The binder covers a patch of an Sm domain-containing protein from Nematocida, where a helix lies beside several strands and hydrophobic side chains sit among charged ones. It is an antibody Fv, with one heavy and one light variable domain. All structures and binding effects here are computed rather than measured, and could be mistaken.

Target: MYPLDFIRGLLGTKICIRLRDSTEYTGTLRMFDEHINLVVSDIVDFPKEVLFLRSENVLTISEG

Starting design: VH: QVQLVQSGAEVKKPGASVKVSCKASGYISTMSITHWVRQAPGQGLEWVGWILFAPDDTFYAQKFRGRVTMTRDTSISTAYMELSRLRSDDTAVYYCARTFFSGDSNWKNYWGRGTLVTVSS VL: QAVLTQPPSVSGAPGQRVTISCTGSSSNIRANSDFHWYQQLPGTAPKLLIYGDSNRLSGVPDRFSGSKSGTSASLAITGLQAEDEADYYCQSTLSGTGGYVFGGGTQLTVL

The predicted pose of the binder on its target:
Amino acid sequence: MYPLDFIRGLLGTKICIRLRDSTEYTGTLRMFDEHINLVVSDIVDFPKEVLFLRSENVLTISEG
Amino acid sequence: QVQLVQSGAEVKKPGASVKVSCKASGYISTMSITHWVRQAPGQGLEWVGWILFAPDDTFYAQKFRGRVTMTRDTSISTAYMELSRLRSDDTAVYYCARTFFSGDSNWKNYWGRGTLVTVSS
Amino acid sequence: QAVLTQPPSVSGAPGQRVTISCTGSSSNIRANSDFHWYQQLPGTAPKLLIYGDSNRLSGVPDRFSGSKSGTSASLAITGLQAEDEADYYCQSTLSGTGGYVFGGGTQLTVL
Repeated sequence: MYPLDFIRGLLGTKICIRLRDSTEYTGTLRMFDEHINLVVSDIVDFPKEVLFLRSENVLTISEG
Repeated sequence: QVQLVQSGAEVKKPGASVKVSCKASGYISTMSITHWVRQAPGQGLEWVGWILFAPDDTFYAQKFRGRVTMTRDTSISTAYMELSRLRSDDTAVYYCARTFFSGDSNWKNYWGRGTLVTVSS
Repeated sequence: QAVLTQPPSVSGAPGQRVTISCTGSSSNIRANSDFHWYQQLPGTAPKLLIYGDSNRLSGVPDRFSGSKSGTSASLAITGLQAEDEADYYCQSTLSGTGGYVFGGGTQLTVL
């Protein structure tokens, strides 16, 4: 699991998220919690979508 | 619908501390960010830091590290900013602003009316 | 020196188009972060107009638009109206340790 310092540094920046089901999203990290649940907006190809991602489904997070 | 109510104006001497509160009256998501932004008289906006309501996690502008502490009380939907070792150039209006995405995927951004802190020698 | 540089003032006549620049550099601003724009009417708290480079908040007229190019951003206001007279601030994310930074602000005067 990623340390909170890493996730904190990504707030307001574009990130790439890979889910356990192999789905990938690129979007802007807006919020996170202590369990690394995420809120991501401005999704590439789905610009009006906001994703509320549960940590149990997130496999990797990287800079987009 | 949502109002951020900030504590009243403060007059302080150099070397003192001040603690400003910011209470939300109305619904705010627990996954929200509270920013503290100050504005010295006749000057622009200066970001002080943010605090998340969940987790209780903070990030401060480099300029304020070691002098600022941000806390929150989720049971009363209130954020706090405490600034220590005050000097005259800390005189400013201190704003809180809360942001979150609502369940309908709309960005919400609310500002308090500001708290004037005057530091005079 | 300002990390995000805005012109101190801009002006336009009613009905005209004005733009407000917000210039950063790759040494100061993260290339993959976005820009937000705030309006501050005299004597009031700031109000967010644009988030995520170009997304207008609910209630913001479509004559306000934002754009980004690299580490710089622009706010355009078309059909300028008297009530647009205000101070405008851009905001983005610092390189390195992170954190937020505001531009120095732009005073818009409607002639």

Numbering runs sequentially along each chain. Binder residues are marked heavy or light, and unmarked ones belong to the target.

At the start, the heavy chain covers Met31, Phe32, Val39 and Val50 and forms a salt bridge to Arg8 on the helix. The light chain hydrogen-bonds to the backbone of Gly12 and Lys14 and pairs a charge with Arg30. Each round is compared with the baseline, the best design so far.

Q: What do tyrosine in place of heavy Pro55 and lysine in place of light Tyr51 do to binding?

A: They are predicted to impair it. The CDR-H2 proline rests against Phe32, Asp33 and Glu34, while the framework tyrosine grazes Arg30 and Asp42. The variant has no reliable pose, so crowding by the new ring is only a guess. The baseline stays.

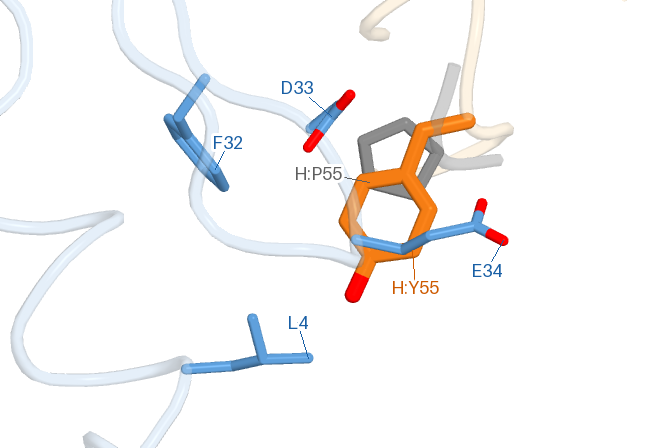
Tyrosine in place of heavy Pro55 near Phe32, Asp33 and Glu34, with the old side chain gray, the new one orange and target residues blue. Throughout, dashed lines are the polar contacts of just the one model drawn; the text follows the consensus of the predictions, so the two can differ.

Q: Do methionine in place of heavy Trp50, alanine in place of light Gly52 and serine in place of light Asn55 undermine the baseline?

A: Yes, predicted binding suffers badly. The tryptophan lies against Arg8 and Leu11, and in CDR-L2 the asparagine hydrogen-bonds to Asp42, with the glycine close by. The variant cannot be placed with confidence; losing the broad ring or the hydrogen bond could each matter.

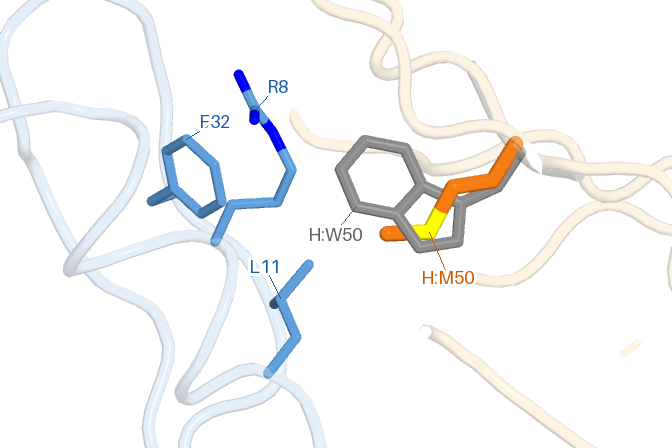
Methionine in place of heavy Trp50, beside Arg8, Leu11 and Phe32.

Q: Are serine in place of heavy Trp50 and aspartate in place of heavy Ser105 expected to enhance or reduce affinity?

A: They are expected to reduce it greatly. No dependable pose emerges. The ring covering Arg8 and Leu11 is gone again, and the CDR-H3 position touching Val50 gains a charge, which probably suits that hydrophobic neighbor poorly.

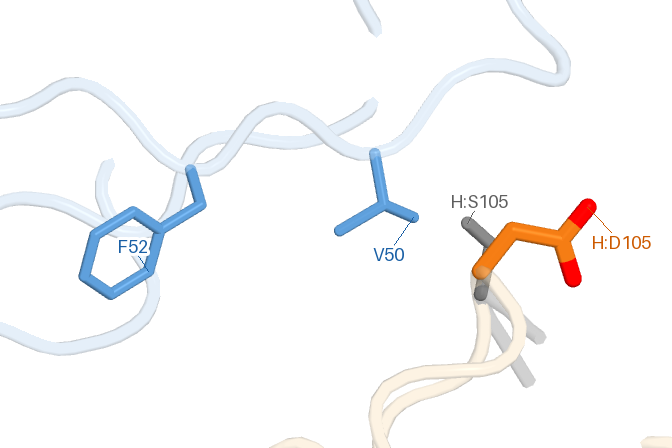
Aspartate in place of heavy Ser105, near Val50 and Phe52.

Q: How does binding respond to histidine in place of heavy Leu52, leucine in place of heavy Asp57 and valine in place of heavy Ser102?

A: It is predicted to weaken sharply. In the baseline, the leucine meets Phe32, the aspartate forms the salt bridge to Arg8 and the serine brushes Phe52. The new arrangement is uncertain, but making a hydrophobic contact polar and a charged one greasy plausibly mismatches both.

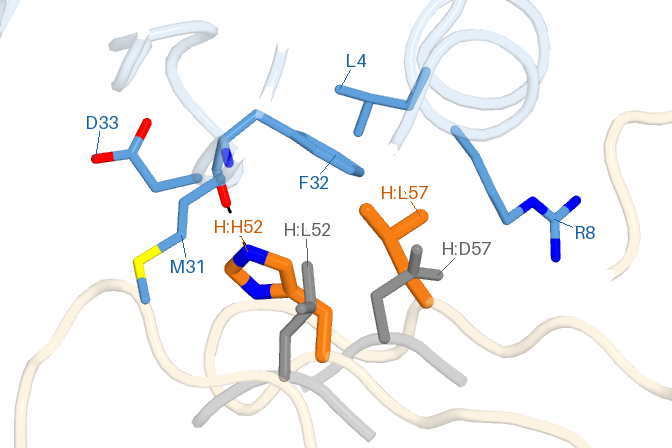
Leucine in place of heavy Asp57 and histidine in place of heavy Leu52, near Arg8 and Phe32.

Q: Do alanine in place of heavy Pro55, aspartate in place of heavy Thr99 and threonine in place of light Asn32 undercut what the baseline does well?

A: No, they build on it, with a large predicted gain. The CDR-L1 threonine keeps the backbone hydrogen bond to Lys14, packs against that residue and adds a hydrogen bond to Glu63. The alanine touches Asp33, covering less than proline, and heavy position 99 still only skims Met31. Credit cannot be divided, and all three enter the new baseline.

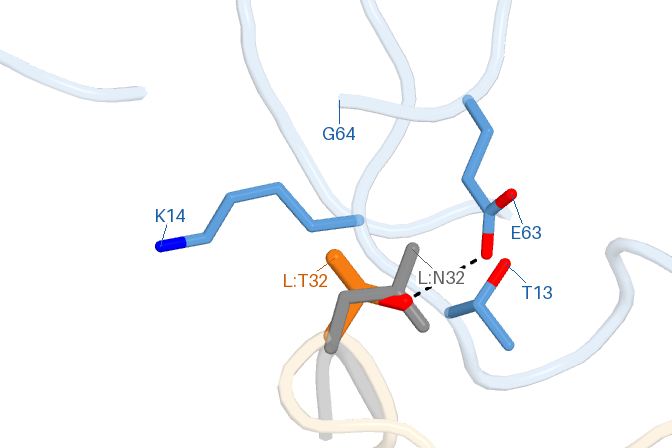
Threonine in place of light Asn32, beside Lys14 and Glu63.

Q: Should tyrosine in place of heavy Phe59, lysine in place of light Arg30 and arginine in place of light Tyr51 raise or lower affinity?

A: They are expected to do neither. Lysine preserves the baseline's salt bridge to Glu63, and the new arginine gains one to Asp42, but heavy position 59 loosens its contact with Arg8. These effects may cancel, and the baseline stands.

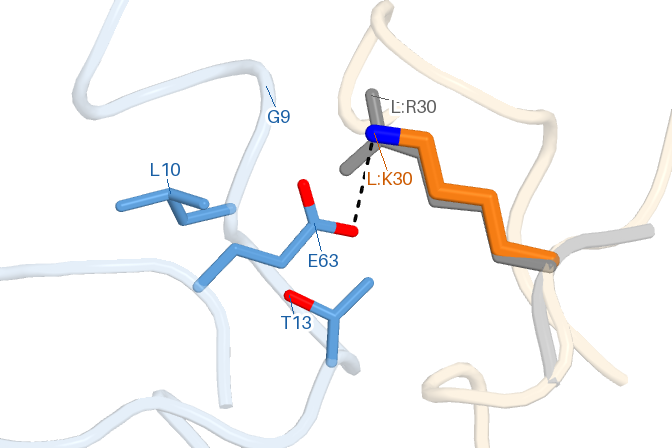
Lysine in place of light Arg30, near Thr13 and Glu63.

Q: What happens with isoleucine in place of both heavy Met31 and heavy Phe101?

A: Modelled binding weakens. The CDR-H1 methionine spans Met31, Phe32, Asp33 and Val39, whereas isoleucine reaches only Met31. The CDR-H3 phenylalanine covers Arg30, Val39, Ser41 and Val50, and its replacement keeps only Val50. Hydrophobicity alone seems insufficient without reach and shape.

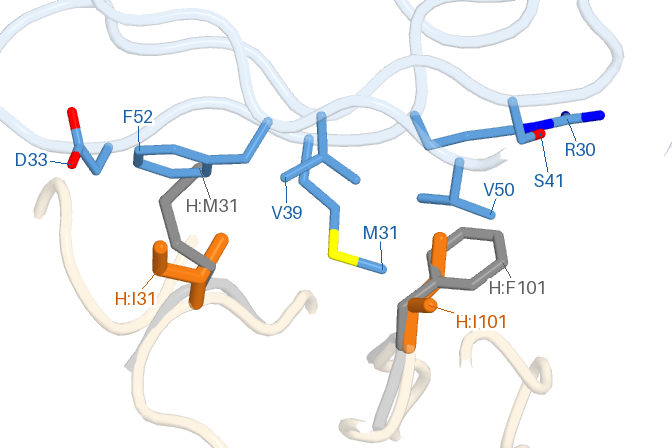
Isoleucine in place of heavy Met31 and heavy Phe101, near Met31, Val39 and Val50.

Q: Do histidine in place of heavy Met31, threonine in place of heavy Leu52 and tryptophan in place of heavy Ser105 set the baseline back?

A: Yes, they are predicted to. Histidine hydrogen-bonds to Asp33 and touches Phe52 but gives up Met31, Phe32 and Val39. Threonine retains Phe32, and tryptophan adds Phe52 to the Val50 contact. The additions may not repay the loss of methionine's hydrophobic coverage.

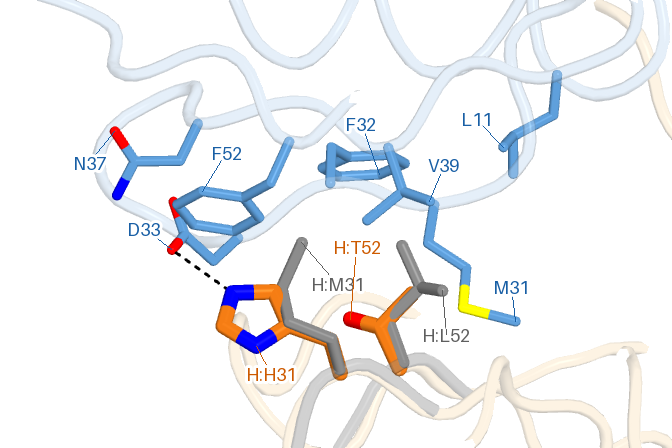
Histidine in place of heavy Met31 and threonine in place of heavy Leu52, near Phe32, Asp33 and Phe52.

Q: Are lysine in place of light Thr93 and phenylalanine in place of light Tyr100 expected to strengthen or weaken affinity?

A: They are expected to strengthen it. Where threonine hardly reaches the target, the CDR-L3 lysine lies against Thr13 and hydrogen-bonds to the backbone of Gly9 and Leu11. Carbonyls exposed at a helix's end are natural partners for its amine. The phenylalanine grazes Leu11, where tyrosine has no lasting contact. Both join the baseline.

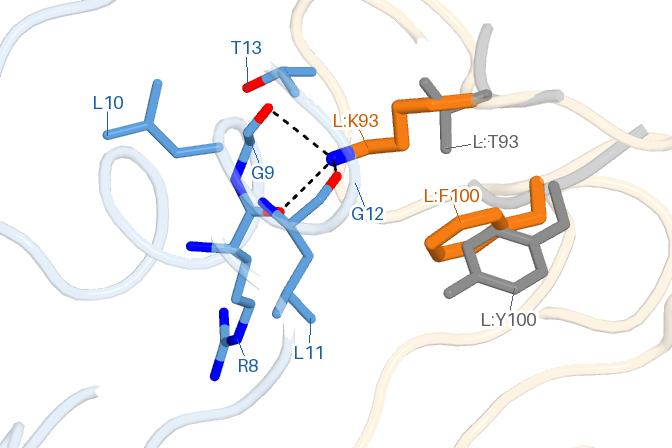
Lysine in place of light Thr93 and phenylalanine in place of light Tyr100, near Gly9, Leu11 and Thr13.

Q: What do arginine in place of heavy Ser32 and asparagine in place of light Ser33 do to binding?

A: They are predicted to impair it severely. The heavy serine brushes Met31 and the light one Gly12 and Thr13, but neither replacement holds a contact. The pose shifts, heavy Met31 loses Phe32, and light Lys93 loses Gly9 and Thr13. One or both sites may need a small residue.

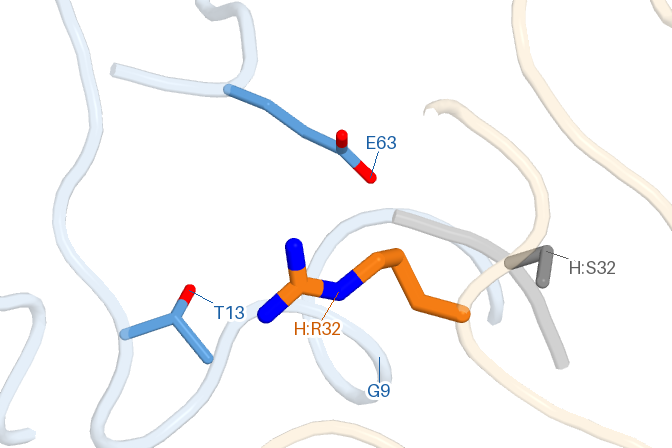
Arginine in place of heavy Ser32, with the old binder laid onto the new pose and Gly9, Thr13 and Glu63 drawn.

Q: Do arginine in place of heavy Leu52 and asparagine in place of both heavy Asp57 and light Phe100 undermine the baseline?

A: Yes, computed binding falls steeply. The leucine covers Met31 and Phe32, the aspartate meets Leu4 and Arg8, and the phenylalanine skims Leu11. No trustworthy pose results, but removing Arg8's acidic partner while adding a positive charge nearby is a plausible cause.

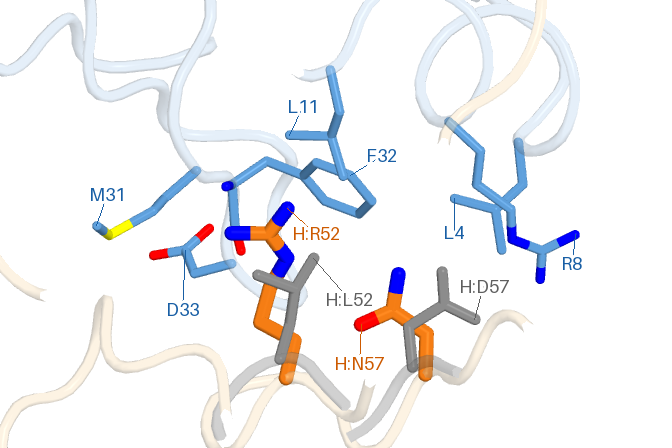
Arginine in place of heavy Leu52 and asparagine in place of heavy Asp57, laid onto the earlier pose near Arg8 and Phe32.

Q: Should histidine in place of heavy Ile33 and tyrosine in place of light Phe100 enhance or reduce affinity?

A: A large reduction is expected. Both original residues only brush Leu11, the isoleucine also Met31, and the variant's placement is uncertain. Such faint contacts do not explain the loss.

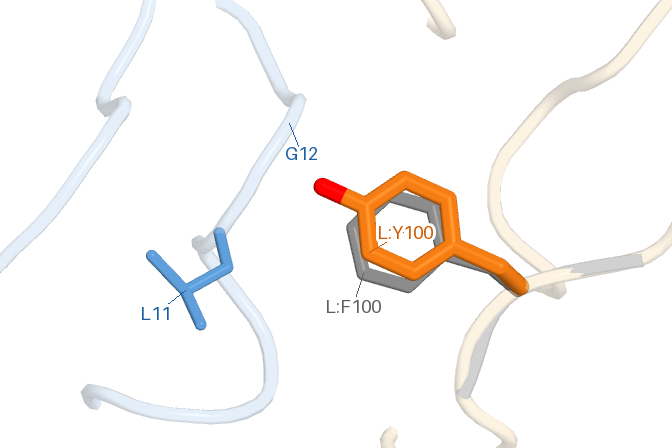
Tyrosine in place of light Phe100, laid onto the earlier pose near Leu11 and Gly12.

Q: What does glutamate in place of heavy Asp57 do to binding?

A: It is predicted to impair it. The salt bridge to Arg8 survives, but packing against Leu4 goes, as does light Thr32's packing against Glu63. With charge unchanged, the shorter acid appears to fit better.

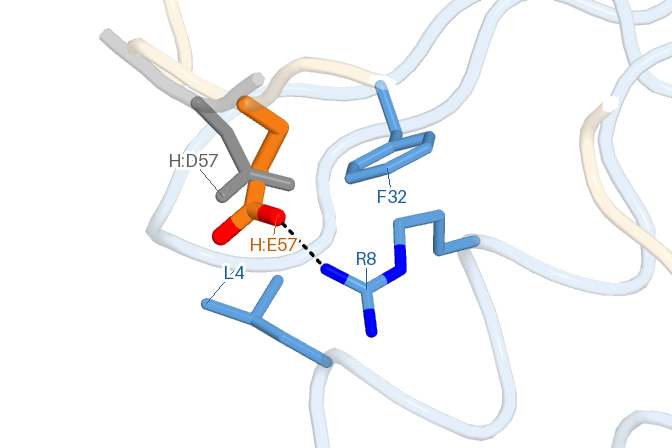
Glutamate in place of heavy Asp57, beside Leu4 and Arg8.

Q: Do histidine in place of heavy Ser32, glycine in place of heavy Asp57 and serine in place of heavy Thr58 erode the baseline's strengths?

A: Yes, the predicted loss is large. Glycine forfeits the Arg8 salt bridge and the Leu4 contact, while the other two positions remain marginal. The missing aspartate fits earlier losses, though this round does not isolate it.

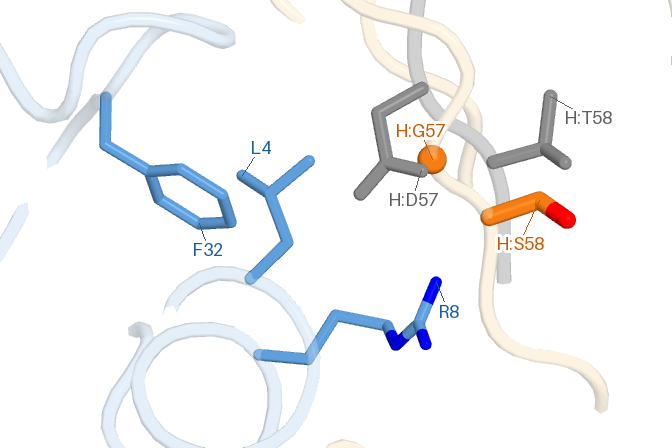
Glycine in place of heavy Asp57 and serine in place of heavy Thr58, near Leu4 and Arg8.

Q: Is arginine in place of heavy Ala55 expected to raise or lower affinity?

A: It is expected to lower it. Alanine now sits against Phe32 and Asp33, whereas arginine reaches Leu4 and Glu34 without forming a salt bridge. A compact side chain seems to suit this loop better, despite the nearby acids.

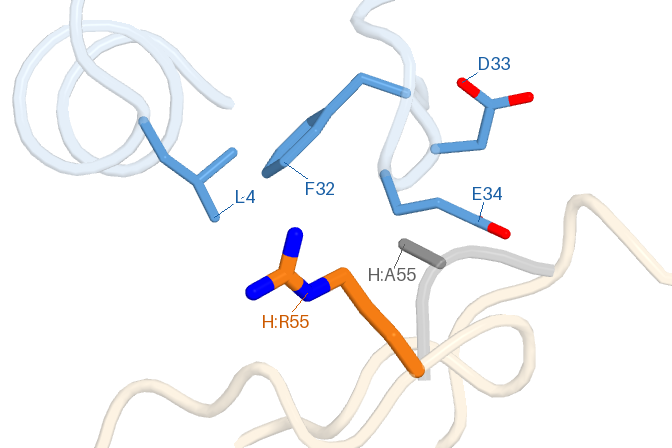
Arginine in place of heavy Ala55, near Leu4, Phe32, Asp33 and Glu34.

Q: Do asparagine in place of light Thr32 and tyrosine in place of light Phe100 undermine the baseline?

A: No, predicted binding keeps pace, and the baseline stays. Asparagine retains the Lys14 bond and trades Glu63 for the backbone of Gly64, while tyrosine hydrogen-bonds to Leu11's backbone. Both restore starting residues, suggesting that the earlier gains owe more to the accompanying substitutions. It also points to histidine at heavy position 33 as the likelier cause of that earlier loss.

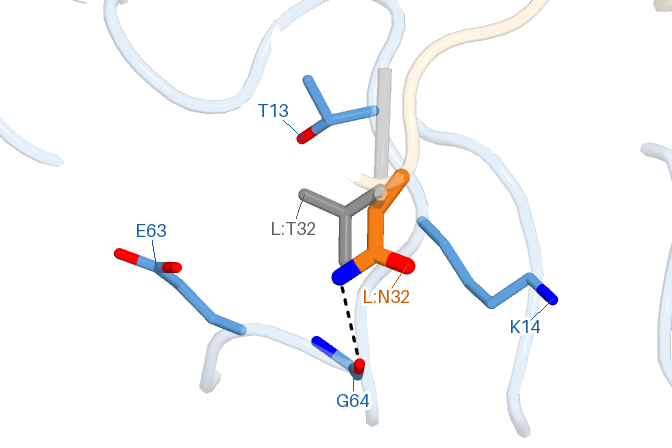
Asparagine in place of light Thr32, beside Lys14, Glu63 and Gly64.

Q: What does tyrosine in place of light His36 do to binding?

A: It is predicted to enhance it. Histidine scarcely reaches the target's Arg30, while the longer tyrosine hydrogen-bonds to it, probably through its hydroxyl. Light Tyr51 also settles against that arginine. The substitution is kept.

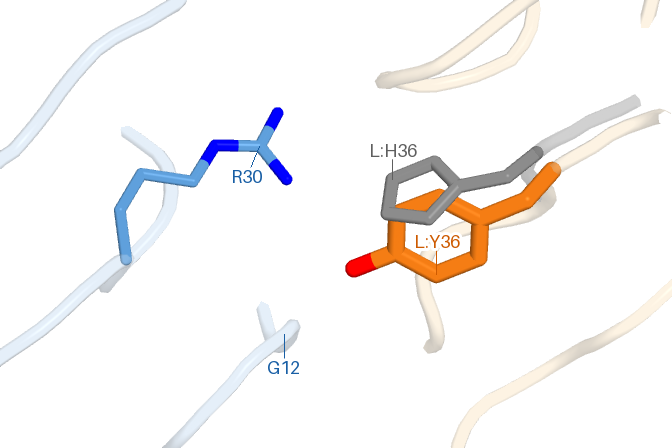
Tyrosine in place of light His36, near the target's Gly12 and Arg30.

That design is the best overall, with far better predicted binding than the start. It carries heavy Ala55 and heavy Asp99, along with light Thr32, light Tyr36, light Lys93 and light Phe100.

Final design: VH: QVQLVQSGAEVKKPGASVKVSCKASGYISTMSITHWVRQAPGQGLEWVGWILFAADDTFYAQKFRGRVTMTRDTSISTAYMELSRLRSDDTAVYYCARDFFSGDSNWKNYWGRGTLVTVSS VL: QAVLTQPPSVSGAPGQRVTISCTGSSSNIRATSDFYWYQQLPGTAPKLLIYGDSNRLSGVPDRFSGSKSGTSASLAITGLQAEDEADYYCQSKLSGTGGFVFGGGTQLTVL

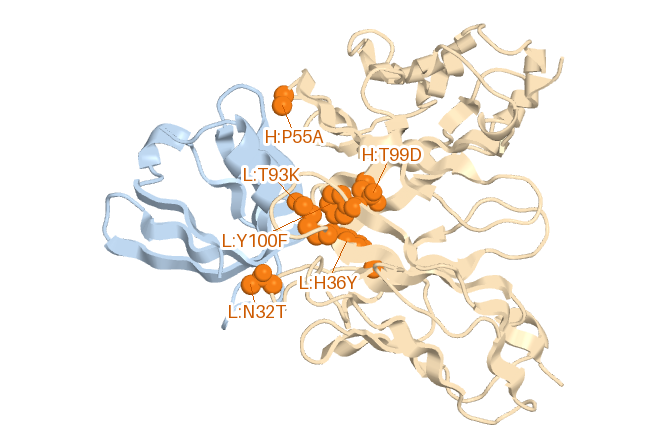
The final complex, with the target pale blue, the binder pale orange and side chains that differ from the start as orange spheres.

Over this target's hydrophobic patch, the predictions favor long or broad nonpolar side chains: heavy Met31 and heavy Phe101 across the strands, heavy Leu52 on Met31 and Phe32, and heavy Trp50 against Arg8 and Leu11. That evidence comes from combined substitutions. Single ones support a short acid at heavy position 57 for Arg8, alanine over arginine at heavy position 55, and tyrosine at light position 36 for Arg30, which also pairs with light Asp34.

They also favor hydrogen bonds to exposed backbone, from light Lys93 at the helix's end and from either threonine or asparagine at light position 32. They argue against shrinking heavy Trp50, lengthening or neutralizing heavy Asp57, making the hydrophobic contacts polar, and putting bulky polar residues at heavy positions 32, 33 and 55.